Client: The target is a DinB-like domain-containing protein from Deinococcus: MTTLQNPAGLRALGATPDEARARLTKEFDRLEAHLRARQADWTRTQPGRDWSPAQEAEHVVLIDMGIARLLGLLLSERELTPSAQVPGTLRDGKRQTPPFAAPSADGLAWDTWETRWAEHRAAFEQVAAGVRETPGRTMWHPFFGELDALDWLRMVSGHARNHRLLLEQSAAAGA

The starting design is an 81-residue minibinder: KEKVSREYLEELAYKLVRGEITIEEFVRMIVELGLDEEEKEVLFQLIDEIILERLPAKEFMDLVDKLDENGIPYNFFPGFQ

Modelled complex:
């Protein structure tokens, strides 16, 4: 059975490019603030997850930088390679992270991650400043289908928020 | 504490989308109910079924932000594990 998610929640993350950029700033600020509070258990594997906070944080940076490259492509005039249209499904297990976004086995040390986060945030926000709707220029997402540049920007906000919620849940369980 | 019914939460959701109560009033009422985890799951279903597509995106995110600030984090990507 194939299942695509309702995009209404995605649009809520910013009805316009300016609203999507404002949401990005808010969600990046919130995730960063939470991660600063996780330094005491930075490398400890979280309850219910296979990852420590360090690994979770590294994964977010890797995903964001992959999407930044995709945004550059969608906003350009370069010919797009057709994407495979393989829809995601509900699974008994957890969603598997693609290899390019898999964190290192130990995660990054806090100081290394903090530097990498700041660099990634500056680079991503620079790309985000130029994001607009790109009708007819899309790339496939396994759960939302064909997404244009603005939808991919919305995805970054939603992804950051999702990982913050997972981190907050594990912090409460570990207490 | 008495279990909060789905019917009552549903009534509050409709009052919100009809404009009979404000987002601030809705959030205050939800917080005062002191929902357990099962009741929060019902609330999130009702947000998906009633509120998400009936509120403008900006108002919906204001609701989500206020719930978040009160320890009731709505999940945008249902079905993700």
């Amino acid at each position: 059975m194939t299942t695509l998610q309702n995009p209404a929640g995605l649009r809520a993350l910013g009805a316009t490019p300016d609203e999507a950029r404002a949401r990005l700033t808010k969600e990046f600020d919130r995730l960063e603030a939470h991660l600063r509070a996780r330094q005491a258990d930075w490398t400890r594997t979280q309850p219910g997850r296979d990852w420590s906070p360090a690994q979770e944080a590294e994964h977010v940076v890797l995903i964001d930088m992959g999407i930044a490259r995709l945004l550059g492509l969608l906003l350009s005039e370069r010919e797009l390679t057709p994407s495979a249209q393989v829809p995601g499904t509900l699974r008994d297990g957890k969603r598997q992270t693609p290899p390019f976004a898999a964190p290192s086995a130990d995660g990054l040390a806090w100081d290394t991650w903090e530097t990498r986060w700041a660099e990634h945030r500056a680079a991503f926000e620079q790309v985000a400043a130029g994001v607009r709707e790109t009708p007819g220029r899309t790339m496939w997402h396994p759960f939302f289908g064909e997404l244009d540049a603005l939808d991919w920007l919305r995805m970054v906000s939603g992804h950051a928020r999702n990982h913050r919620l997972l981190l907050e849940q594990s912090a409460a369980a570990g207490a | 504490k008495e279990k909060v019914s789905r019917e009552y939460l549903e009534e509050l959701a409709y009052k919100l989308v009809r404009g009979e109560i404000t987002i601030e009033e809705f959030v205050r009422m939800i917080v005062e109910l002191g929902l357990d985890e099962e009741e929060k799951e019902v609330l999130f279903q009702l947000i998906d079924e009633i509120i998400l597509e009936r509120l403008p995106a900006k108002e919906f995110m204001d609701l989500v932000d206020k719930l978040d600030e009160n320890g009731i984090p709505y999940n945008f990507f249902p079905g993700f594990q």

How does it sit?

Consultant: All structures and outcomes here are computed predictions, with no experimental measurements behind them. The binder's fourth helix lays A57, F60 and M61 against target A12, while its D65 and D68 pair with basic target residues. Its tail loop sets F76, F77 and F80 against a largely hydrophobic surface.

Client: What does D to E at position 68 do?

Consultant: Binder D68 forms salt bridges with target R161 and R164, near the like-charged E168. Predicted binding is improved, making this the working design. Glutamate keeps the same partners, and its extra length may let it reach the arginines more comfortably.

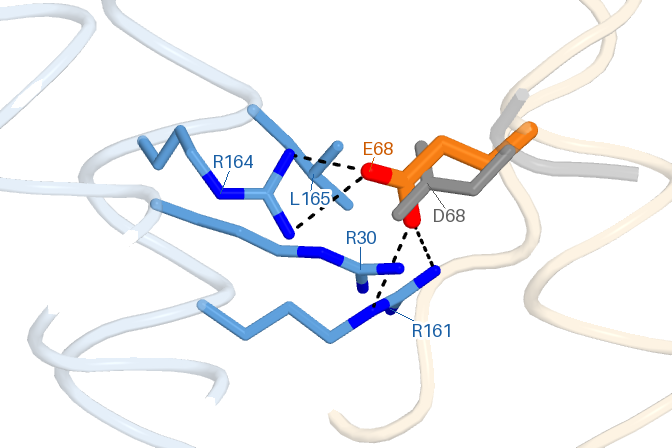
D to E at position 68 beside target R161 and R164, with the old side chain gray, the new one orange and target residues blue. Throughout, dashed lines are the polar contacts of just the one model drawn; only those that persist from model to model count as bonds in the text.

Client: And N to D at position 75, F to P at 76 and Q to N at 81?

Consultant: In the tail, N75 hydrogen-bonds to target N162, F76 lies against A12, L13 and R161, and Q81 meets W51, R95, T97 and H163. The variant scores below the working design. D75 retains its contacts, but P76 only grazes the target and N81 has just a backbone bond to target H59. Either loss could be responsible.

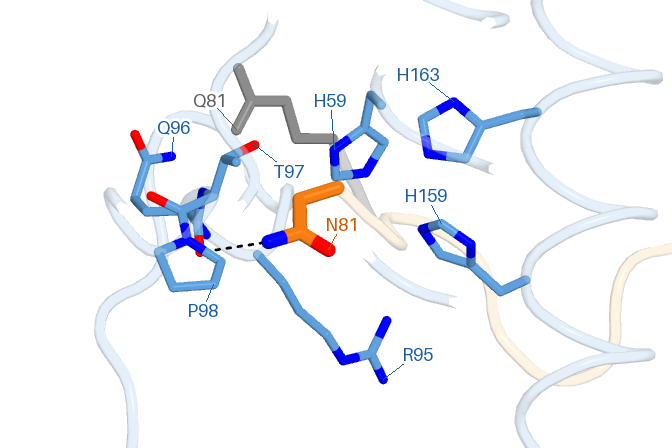
Q to N at position 81, with target H59, R95, T97 and H163.

Client: What about D to T at position 65 with E to D at 68?

Consultant: Binder D65 pairs with target R23, K26 and R30, and E68 with R161 and R164. Predicted binding is greatly reduced, and no reliable placement emerges. Since the starting design accommodated D68, losing the charge at 65 is the likelier cause.

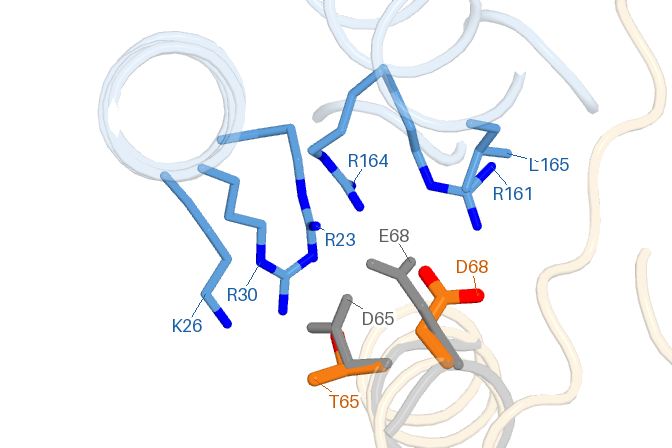
D to T at position 65 and E to D at 68, laid onto the earlier pose near target R23, K26, R30, R161 and R164.

Client: Suppose we take E to A at position 53, E to F at 68 and F to H at 76?

Consultant: E53, in the third helix, touches target A8; E68 holds its arginines and F76 its nonpolar patch. This is predicted to be very damaging. The binder's position becomes uncertain, plausibly because it gives up both salt bridges and hydrophobic character.

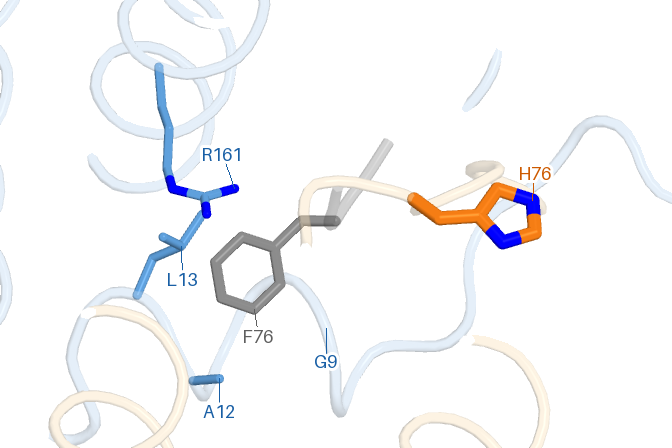
F to H at position 76, superimposed on the earlier pose beside target A12, L13 and R161.

Client: How about D to Y at position 65, E to D at 68 and P to W at 78?

Consultant: Both acids face basic target residues, and P78's backbone bonds to target R95. The round is computed to be strongly unfavorable, with no dependable binding mode. Removing D65's charge is again a suspect, though the bulky tryptophan could contribute.

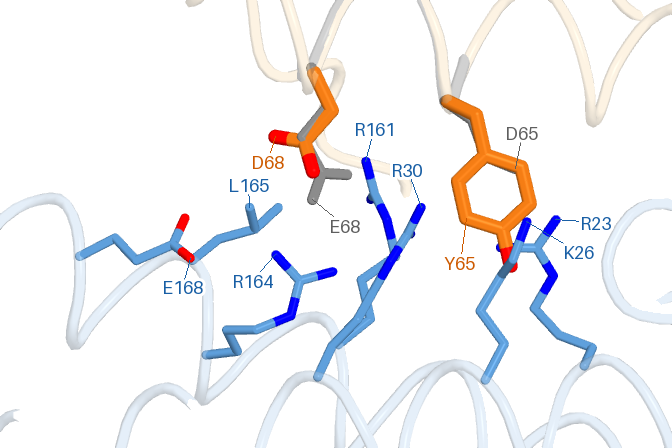
D to Y at position 65 and E to D at 68, overlaid on the earlier pose near target R23, K26, R30, R161 and R164.

Client: And M to Q at position 61, E to Y at 68 and F to Q at 77?

Consultant: M61 rests on target A12 and R23, E68 bridges its arginines, and F77 nestles among L10, L13, F144 and G158. The variant scores far below the working design and cannot be placed with confidence. Lost hydrophobic packing and lost charge may both matter.

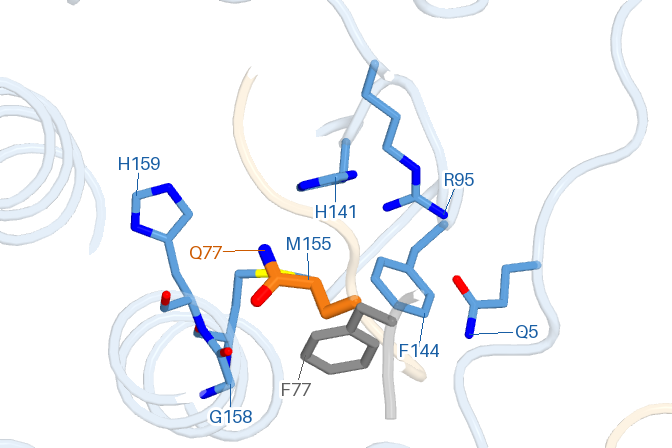
F to Q at position 77, with target F144, M155 and G158.

Client: What happens with M to E at position 61 and G to P at 79?

Consultant: M61 touches target A12 and R23, while G79 bonds backbone to backbone with R95. The modelled interface deteriorates. E61 gains a salt bridge to R23, but binder D65 loses its bridge to R30. The bond from 79 to R95 also goes, perhaps because proline lacks an amide hydrogen and restricts the loop.

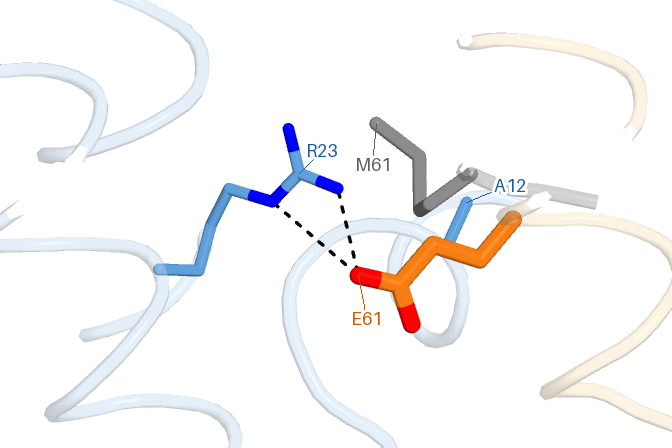
M to E at position 61, with target A12 and R23.

Client: And A to P at position 57 with F to P at 76?

Consultant: A57 touches target A12, and F76 covers A12, L13 and R161. Predicted binding is reduced. P57 reaches A12 and A15, but P76 merely brushes R161, and the tail loses backbone bonds to target R95. The missing aromatic ring seems the likelier problem.

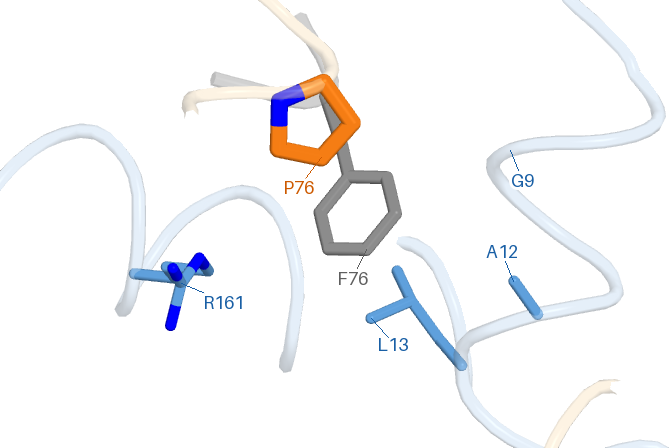
F to P at position 76, with target A12, L13 and R161.

Client: What of A to P at position 57, F to L at 60 and P to A at 78?

Consultant: A57 and F60 both meet target A12, and P78's backbone bonds to R95. Predicted binding is greatly improved, and all three changes enter the working design. P57 now rests on target R11, L60 keeps A12, A78 has no stable contact, and F76 gains a backbone bond to target Q5. The helix and tail may settle better, but no single change can take the credit.

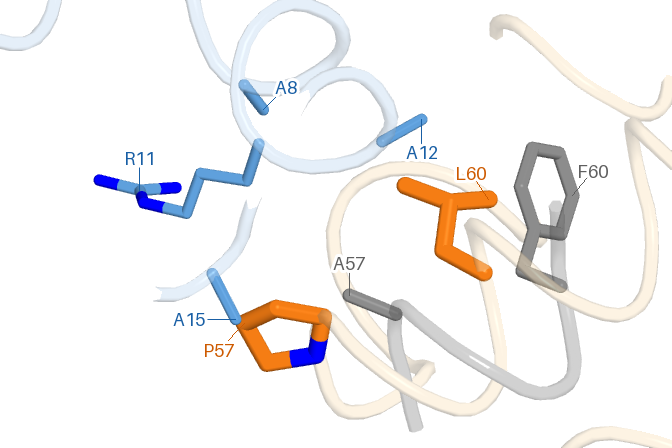
A to P at position 57 and F to L at 60, with target R11 and A12.

Client: Next, K to L at position 58 and V to T at 64?

Consultant: On the fourth helix, K58 pairs with target E19 and V64 skims R161. The pair is computed to be unfavorable. L58 touches target A15 instead, and T64 makes no lasting contact. The lost salt bridge is a plausible cost.

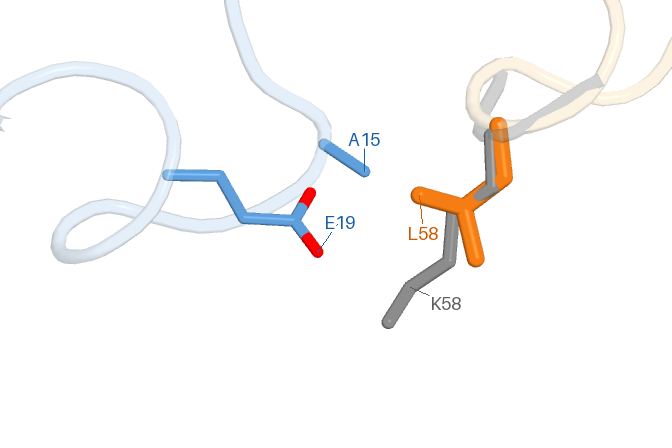
K to L at position 58, with target A15 and E19.

Client: And V to L at position 64 alone?

Consultant: Valine has only that marginal contact with target R161. Leucine scores below it. The contact stays marginal, so it does not explain the result.

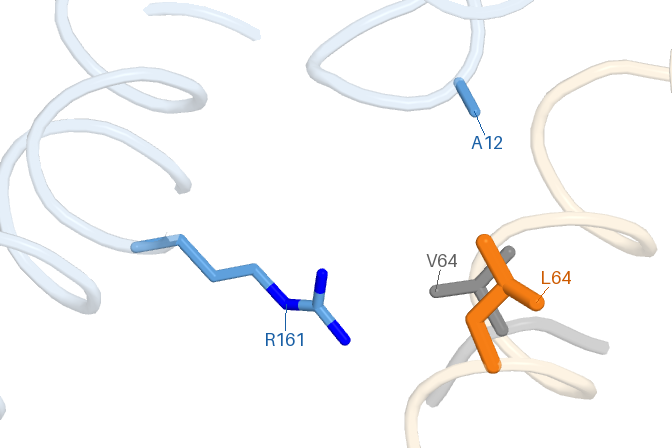
V to L at position 64, with target A12 and R161.

Client: How does L to R at position 60 fare?

Consultant: L60 sits against target A12. The modelled interface deteriorates sharply. Arginine keeps that contact and adds a hydrogen bond to target A8's backbone, which probably cannot repay putting a charge in a nonpolar spot.

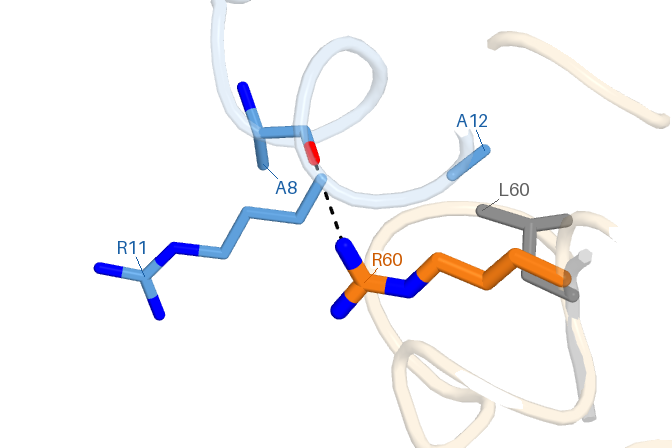
L to R at position 60, with target A8, R11 and A12.

Client: What about Y to L at position 74 and F to W at 80?

Consultant: Y74's backbone bonds to target R161, and F80 lies against R95, F143 and F144. This is predicted to be highly damaging. Yet L74 keeps the bond, and W80 adds target Q5 and H141, so the contacts offer no explanation. Tryptophan may crowd the site, or tyrosine may support the binder's own fold.

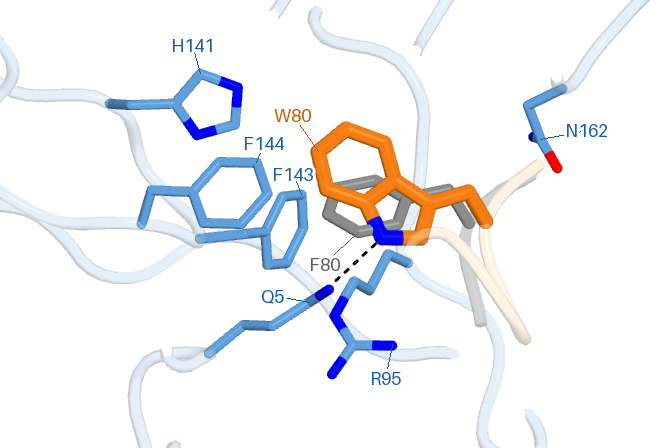
F to W at position 80, with target Q5, R95, H141, F143 and F144.

Client: And P to I at position 57 with E to Q at 68?

Consultant: P57 touches target R11, and E68 now bridges R30, R161 and R164. Predicted binding is greatly reduced, leaving no trustworthy pose. Glutamine has glutamate's size without its charge, which suggests the charge matters, although replacing the proline could also hurt.

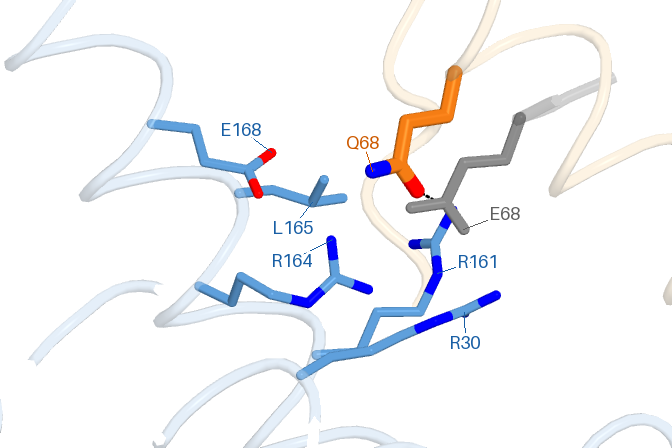
E to Q at position 68, with target R30, R161 and R164.

Client: What do K to R at position 58 and N to D at 75 give?

Consultant: K58 pairs with target E19, and N75 contacts N162 and L165. The combination is predicted to be advantageous and joins the working design. R58 keeps the salt bridge while also lying against target A15 and E19, D75 preserves its contacts, and D65 regains target R30, though Q81 sheds some contacts. Arginine's broader surface may help, as may an acid near target R161.

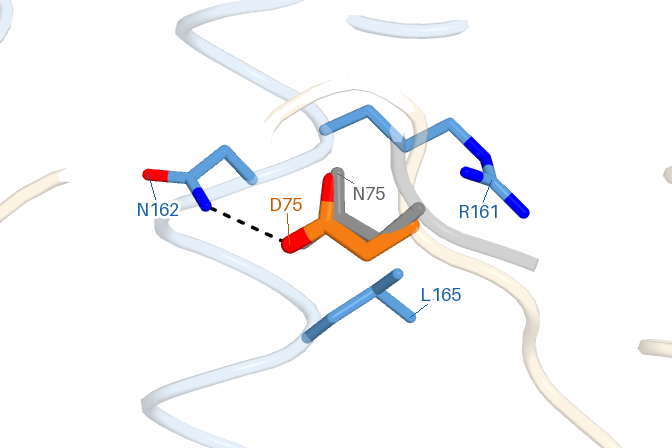
N to D at position 75, with target R161, N162 and L165.

Client: And M to E at position 61, V to L at 64 and F to Y at 77?

Consultant: M61 meets target A12 and R23, V64 grazes R161, and F77 fills a pocket including L10, F144 and M155. The variant scores below the working design. E61 bridges to R23, L64 leans on R161, and Y77 bonds to M155's backbone but leaves L10. Binder D65 again loses R30, so the neighboring acids may compete, though any of the three changes could contribute.

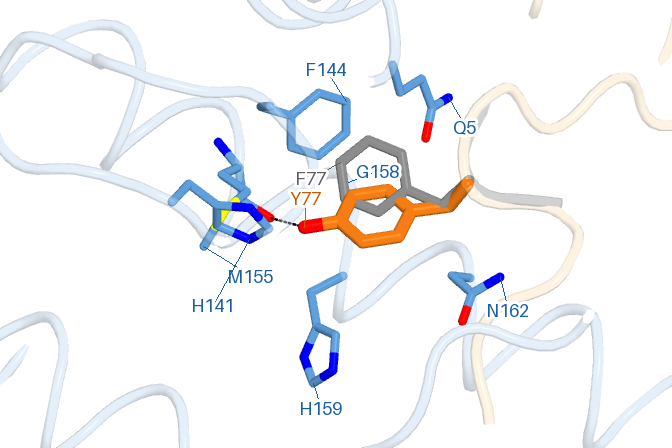
F to Y at position 77, with target F144, M155, G158, H159 and N162.

Client: Which design comes out best overall?

Consultant: The one carrying P57, R58, L60, E68, D75 and A78. It scores far above the start, with a confidently predicted interface: KEKVSREYLEELAYKLVRGEITIEEFVRMIVELGLDEEEKEVLFQLIDEIILERLPPRELMDLVDKLEENGIPYDFFAGFQ

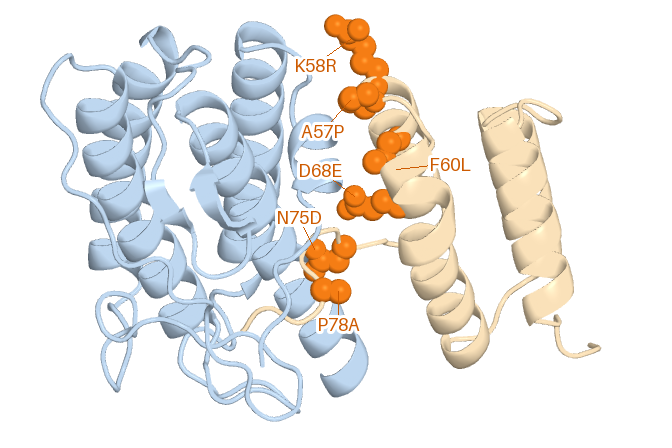
The final complex, with the target pale blue, the binder pale orange and side chains that differ from the start as orange spheres.

Client: So what does this target want from a binder?

Consultant: The predictions favor a helix with matching charges: aspartate at 65 for target R23, K26 and R30, glutamate at 68 for R30, R161 and R164, and a basic residue at 58 for E19. Around target R11 and A12 they favor nonpolar side chains: proline at 57, leucine at 60 and methionine at 61.

In the tail, they favor phenylalanines at 76, 77 and 80 against the surface around target L13, F143 and F144, a hydrogen-bonding side chain at 75 for N162, and glycine at 79 for backbone pairing with R95.

They argue against arginine at 60 and leucine at 64, each tested alone. Combined changes also warn, less directly, against neutralizing 65 or 68, putting an acid at 61, or replacing the tail's phenylalanines. An added hydrogen bond or salt bridge does not guarantee better predicted binding.